Researcher: The target is a DDH domain-containing protein from Rotaria, possibly a single domain of it.

Target sequence: MNNKKEIMVFGHRNPDTDSIVTTLVFADFLRRIKVNAKAYRLSDVDNETKFVLKTANIEQPDLLPNNLPDGTEVALIDHNESELKYFLISQID

Starting minibinder: MLSEKEIERYRKVILKEMKKNKRKVSNGVYIYQAGYDFGKEAAYQVLNGLAKSLDEAYKKAFKKVY

The two are predicted to dock like this:
Amino acid sequence: MNNKKEIMVFGHRNPDTDSIVTTLVFADFLRRIKVNAKAYRLSDVDNETKFVLKTANIEQPDLLPNNLPDGTEVALIDHNESELKYFLISQID
Amino acid sequence: MLSEKEIERYRKVILKEMKKNKRKVSNGVYIYQAGYDFGKEAAYQVLNGLAKSLDEAYKKAFKKVY
């Protein structure tokens, strides 16, 4: 049976506008080429990013969930592997 | 607008790179480090109004990166 888990796409913590838009467009591109994917963020977007997204009528990505099931696949937009590991550890609190 | 032929070509390239670069980072979590250059270029096209549509931005970015 098809159990295609969505690929979670996100950039580094404290993202700027470039990082957020890169995340959104890459996830959108993956979906256009028939890959189940969704954009996320590791932390809040800043006010300038909120303004850019609102002006473009684009919703910001959701916060990455606290618990990721075994087998979760992620696409990192930047060299943020250490930030992902830190995020996963910090979920214990 | 992306044709079916373009979609299939892009899909083959992207999935191949993703599989080649797949790594385990913790218990049960796997990462792909692929598509960064493409995503940055596509975002550049969008943020600077250099493409008439997302499909055009993706075509330009894919051609430049791959």

Modeller: All structures and effects here are computed predictions, with no experimental confirmation.

Researcher: Does L to R at position 15 gain or lose affinity compared with the starting design?

Modeller: Neither; predicted affinity is conserved. In the binder's first helix, L15 rests against target V35, which arginine only grazes. Binder M18 meanwhile meets target L30, perhaps compensating. The starting design remains the incumbent.

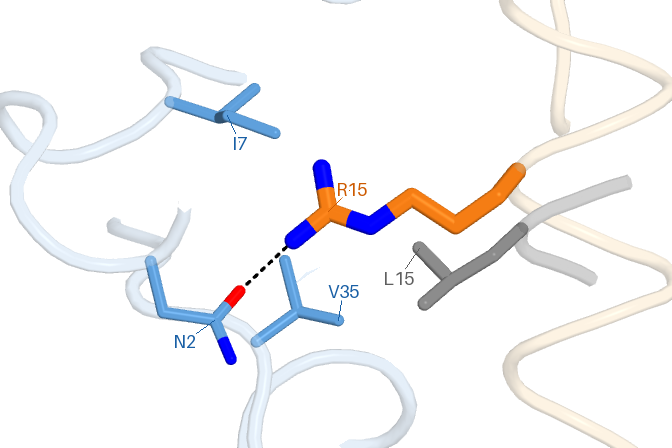
L to R at position 15 near target N2, I7 and V35, with the old side chain gray, the new one orange and target residues blue. The close-ups each come from a single predicted structure, whose polar contacts are dashed; only those that persist from model to model count as bonds in the text.

Researcher: Does Q to E at position 33 tighten or loosen the complex?

Modeller: The modelled complex is about as tight as before. This loop glutamine only brushes target D78, H79 and E81. Glutamate puts a negative charge near E81, but any repulsion seems too mild to matter. The incumbent stays.

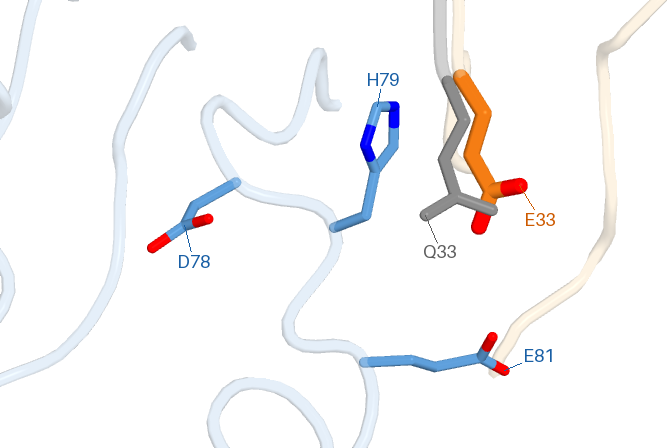
Q to E at position 33, with target D78, H79 and E81.

Researcher: Is K to L at position 22 expected to keep, gain or lose binding?

Modeller: It is predicted to keep it. K22, in the first strand, forms a salt bridge with target E73, whereas leucine finds no lasting partner. The bridge appears dispensable, possibly because binder Y30 now lies against E73. Lysine is retained.

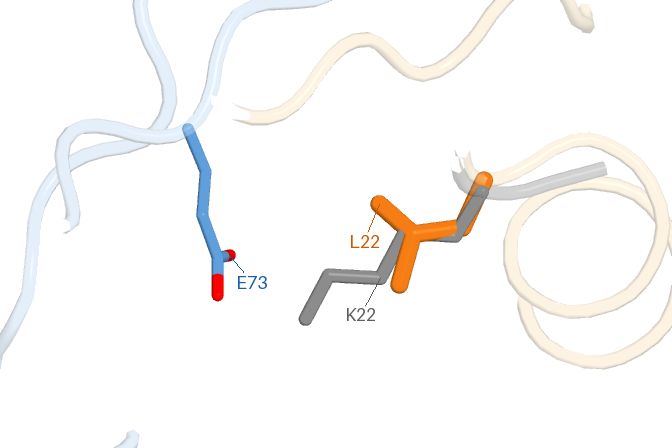
K to L at position 22, with target E73.

Researcher: How would G to A at position 39 change engagement with the target?

Modeller: It strengthens predicted engagement. The glycine, in the second helix, hardly reaches target T22 and V25, while alanine's methyl group meets target F26. It probably fills a small hydrophobic gap, and alanine also favors a helix more than glycine does. Binder R11 adds a hydrogen bond to the backbone of target K34. This variant becomes the incumbent.

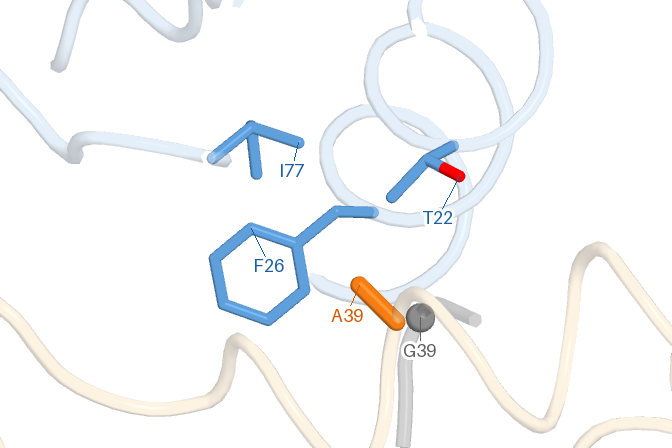
G to A at position 39, with target T22, F26 and I77.

Researcher: Following I to V at position 7, how does the binder compare with the incumbent?

Modeller: It is predicted to bind comparably. Both side chains reach from the first helix to target I33, so isoleucine's extra carbon seems to add little. The incumbent is unchanged.

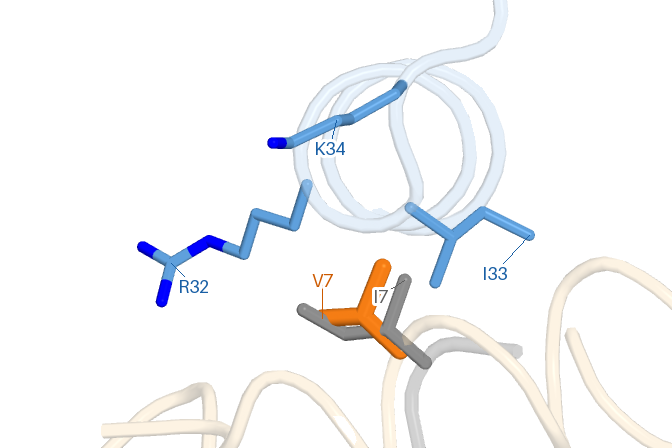
I to V at position 7, with target R32, I33 and K34.

Researcher: Does I to V at position 31 strengthen or weaken the complex?

Modeller: Neither, in the prediction. This residue sits in the second strand, which pairs with a target strand. Valine suits strands and preserves isoleucine's contacts with target V74 and L76, which may explain the tolerance. Isoleucine stays.

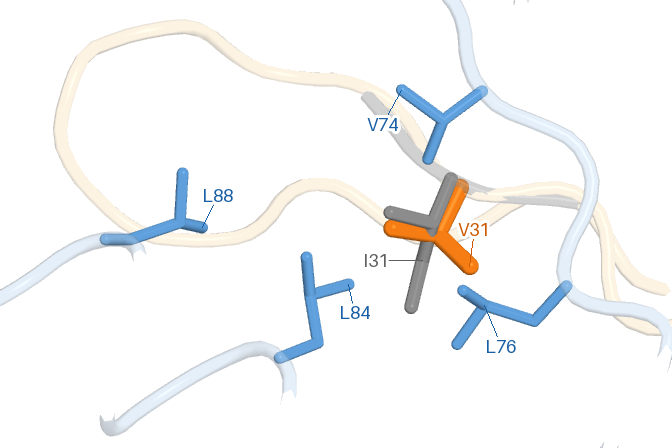
I to V at position 31, with target V74, L76, L84 and L88.

Researcher: Does the variant with N to R at position 27 gain or lose affinity?

Modeller: Computed affinity holds level. The loop asparagine just skims target D70, and the longer arginine reaches target I92. Binder Y58 loses its packing with target V25 and D28, so the changes may cancel. The incumbent stands.

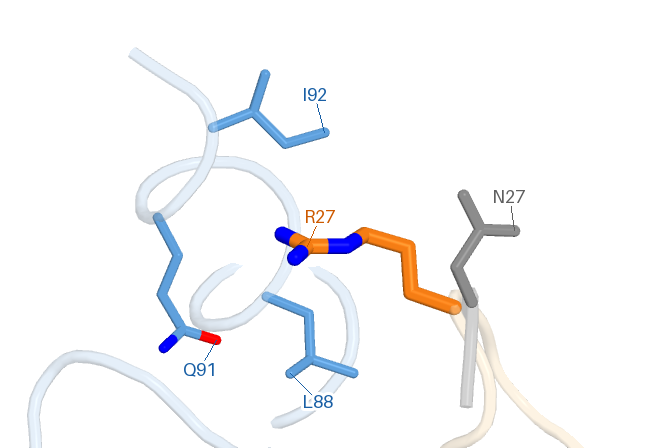
N to R at position 27, with target L88, Q91 and I92.

Researcher: Does N to Y at position 27 tighten or loosen the complex?

Modeller: It loosens the modelled complex greatly and is dropped. Tyrosine gives up the faint D70 contact without settling on anything else. Binder Y10 leaves target I33, binder I31 leaves target V74, and binder G28 loses its backbone bond to target T72. Since arginine fits, size alone is an unlikely cause. The rigid ring may disturb the loop, but the contacts don't account for so large a drop.

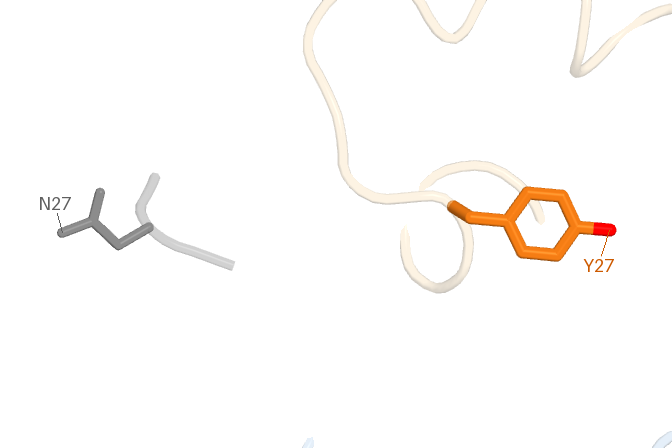
N to Y at position 27, with the old binder overlaid on the new pose and no target residue near enough to draw.

Researcher: Should F to L at position 38 keep, gain or lose binding?

Modeller: It is expected to lose binding. From the second helix, F38 touches both target F26 and F29, while leucine reaches only F29. The broad aromatic ring probably spans this pair better than a smaller aliphatic group can. Phenylalanine stays.

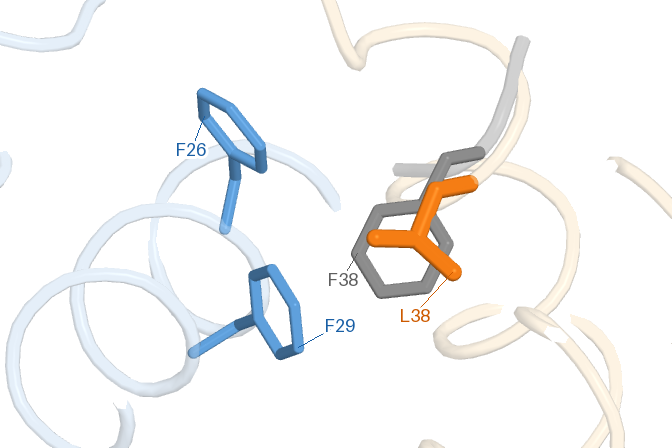
F to L at position 38, with target F26 and F29.

Researcher: What would Y to I at position 10 do to engagement?

Modeller: It weakens modelled engagement. Y10, in the first helix, covers target F29 and I33, and isoleucine keeps only F29. Binder R11 also loses its bond to the target K34 backbone. The shorter side chain seems unable to cover the whole hydrophobic patch, so tyrosine is kept.

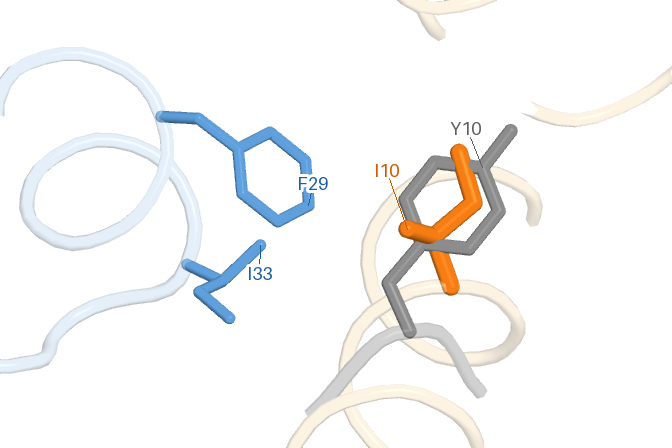
Y to I at position 10, with target F29 and I33.

Researcher: After G to K at position 28, how does binding compare with the incumbent's?

Modeller: Predicted binding is similar. G28, in the second strand, makes backbone hydrogen bonds with target G71 and T72. Lysine keeps them, bonds to the backbone of target L68 and lies against target D70. Losses elsewhere, including binder Y10 with target I33 and binder I31 with target V74, may offset these gains. Glycine remains.

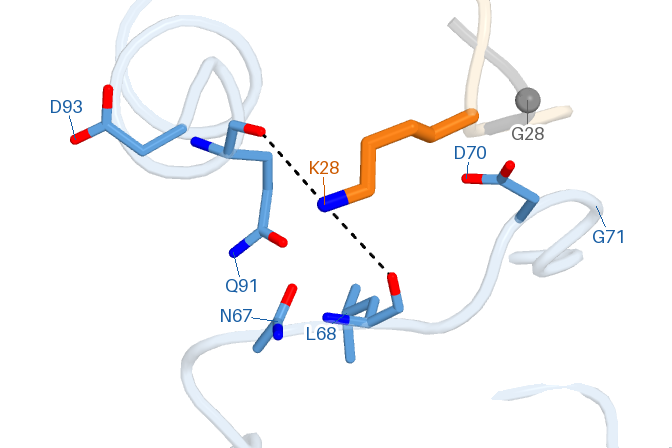
G to K at position 28, with target N67, L68, D70, G71, Q91 and D93.

Researcher: Does I to E at position 14 strengthen or weaken the complex?

Modeller: It weakens the predicted complex. I14, in the first helix, nestles against target F29 and I33. Glutamate touches both and adds target F26, but placing a charge among hydrophobic residues probably costs it water without offering a partner. Nearby binder Y10 and R11 also lose their packing with I33. The substitution is discarded.

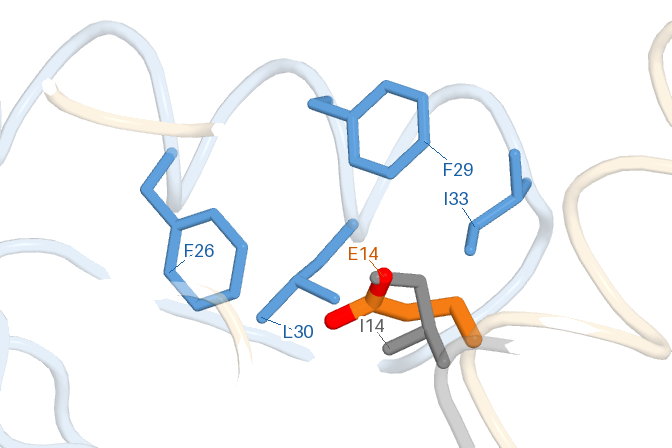
I to E at position 14, with target F26, F29, L30 and I33.

Researcher: Does V to F at position 29 gain or lose affinity?

Modeller: Predicted affinity is about the same. V29, in the second strand, contacts target L88, whereas phenylalanine meets target L68, T72, F87 and Q91. Binder K22 loses its salt bridge and binder G28 its bond to T72. The ring finds room, but its wider reach brings no net benefit, so the incumbent holds.

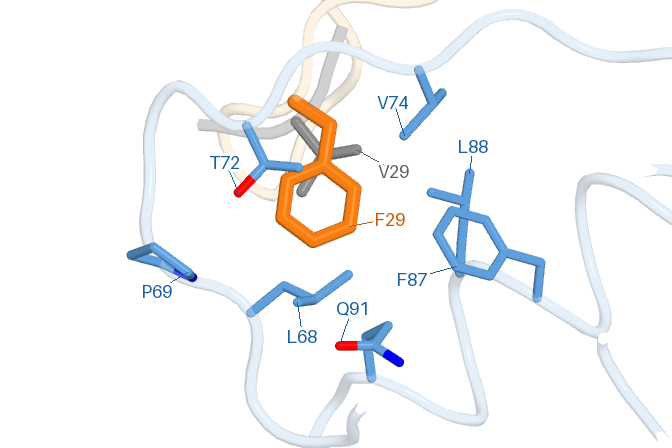
V to F at position 29, with target L68, P69, T72, V74, F87, L88 and Q91.

Researcher: Does A to K at position 39 tighten or loosen the complex?

Modeller: It loosens the computed complex. Lysine keeps alanine's contact with target F26 and extends to target T22 and I77, but forms no salt bridge, and binder A43 parts from target V21. The site seems to suit a small nonpolar group better than either glycine or a long charged chain. Alanine stays.

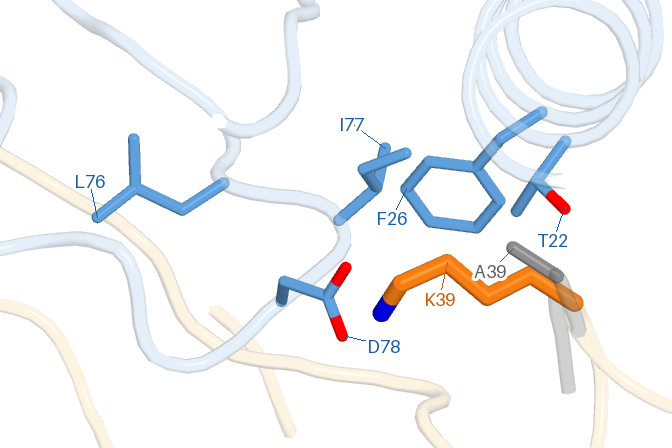
A to K at position 39, with target T22, F26, L76, I77 and D78.

Researcher: Would L to Y at position 47 keep, gain or lose binding?

Modeller: It is predicted to lose binding. L47, in the second helix, sits against target D18 and V21. Tyrosine abandons both for target T17, suggesting that the ring fits poorly where leucine lies against the target helix. Leucine is retained.

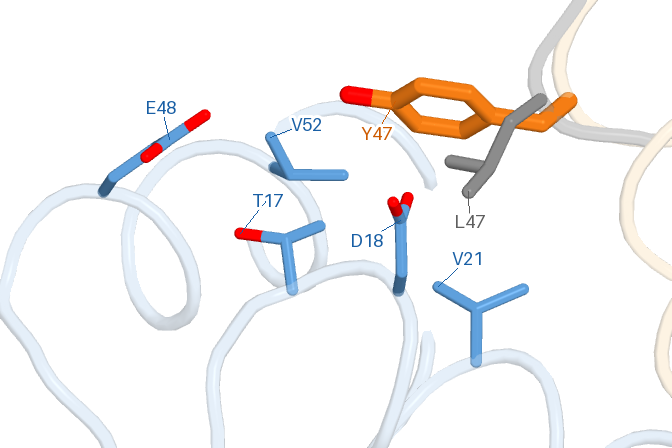
L to Y at position 47, with target T17, D18, V21, E48 and V52.

Researcher: How would L to E at position 15 alter engagement?

Modeller: Predicted engagement is essentially unchanged. In the incumbent, L15 touches target M1, while glutamate comes only lightly against target K4 and V35. With either charge tolerated, this position probably lies at the rim of the interface. The incumbent carries on.

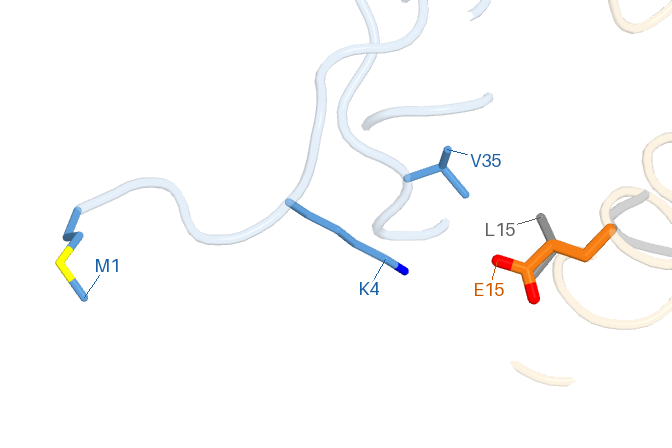
L to E at position 15, with target M1, K4 and V35.

Researcher: Following V to I at position 29, how does the binder compare with the incumbent?

Modeller: It is predicted to bind better and becomes the incumbent. Isoleucine trades valine's contact with target L88 for target L68, V74 and Q91. Binder Y30 and Y32 gain contacts with target E73 and A75, while the K22 salt bridge and the bond from binder G28 to target T72 disappear. Phenylalanine shows those same shifts without improving, so the advantage may lie in isoleucine's shape: larger than valine, still branched to suit a strand, and in contact with V74.

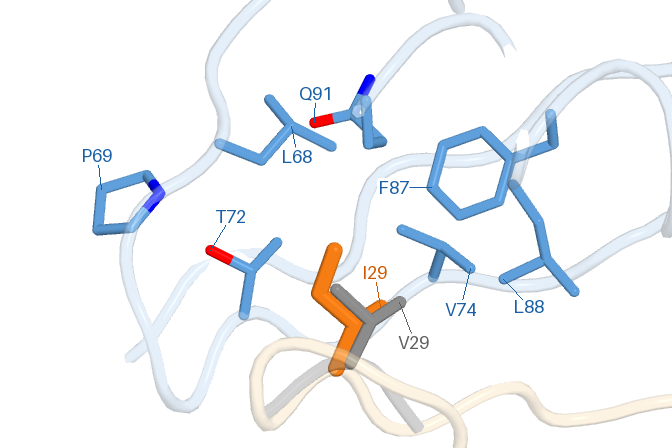
V to I at position 29, with target L68, P69, T72, V74, F87, L88 and Q91.

Researcher: Which design is best overall?

Modeller: The one combining G to A at position 39 with V to I at position 29. It is predicted to bind far better than the starting design, with a confidently modelled interface.

Its sequence: MLSEKEIERYRKVILKEMKKNKRKVSNGIYIYQAGYDFAKEAAYQVLNGLAKSLDEAYKKAFKKVY

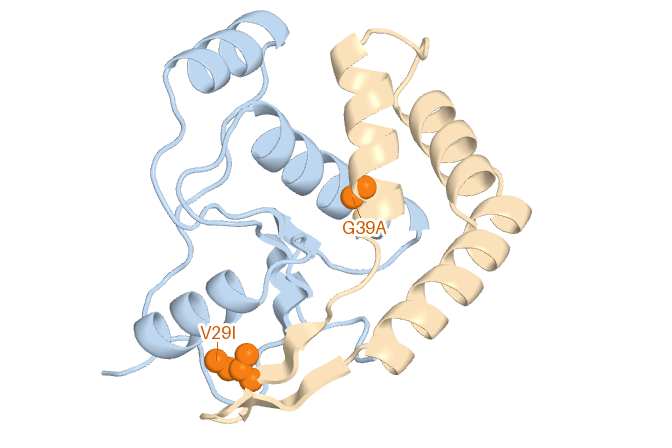
The whole final complex, with the target pale blue, the binder pale orange and the substituted side chains as orange spheres.

Researcher: What does this target want from a binder?

Modeller: The predictions favor hydrophobic cover for target F26, F29 and I33, with aromatic rings at binder positions 10 and 38, isoleucine at 14 and a small alanine at 39. Leucine at 47 suits target V21. They also favor a strand paired with the target's backbone from G71 to L76, carrying isoleucine at binder position 29 and isoleucine or valine at 31.

Binder Y58 lies across target V25, D28, F29 and R32, and binder R23 and D55 form salt bridges with target E81 and R32, though no variant tests those three binder positions. Positions 7, 15, 22, 28 and 33 tolerate the substitutions tried.

The predictions argue against charge at 14 or 39, smaller side chains at 10 or 38, and tyrosine at 47 or especially 27. Matching a side chain's shape and polarity to its site appears to matter more than touching additional target residues.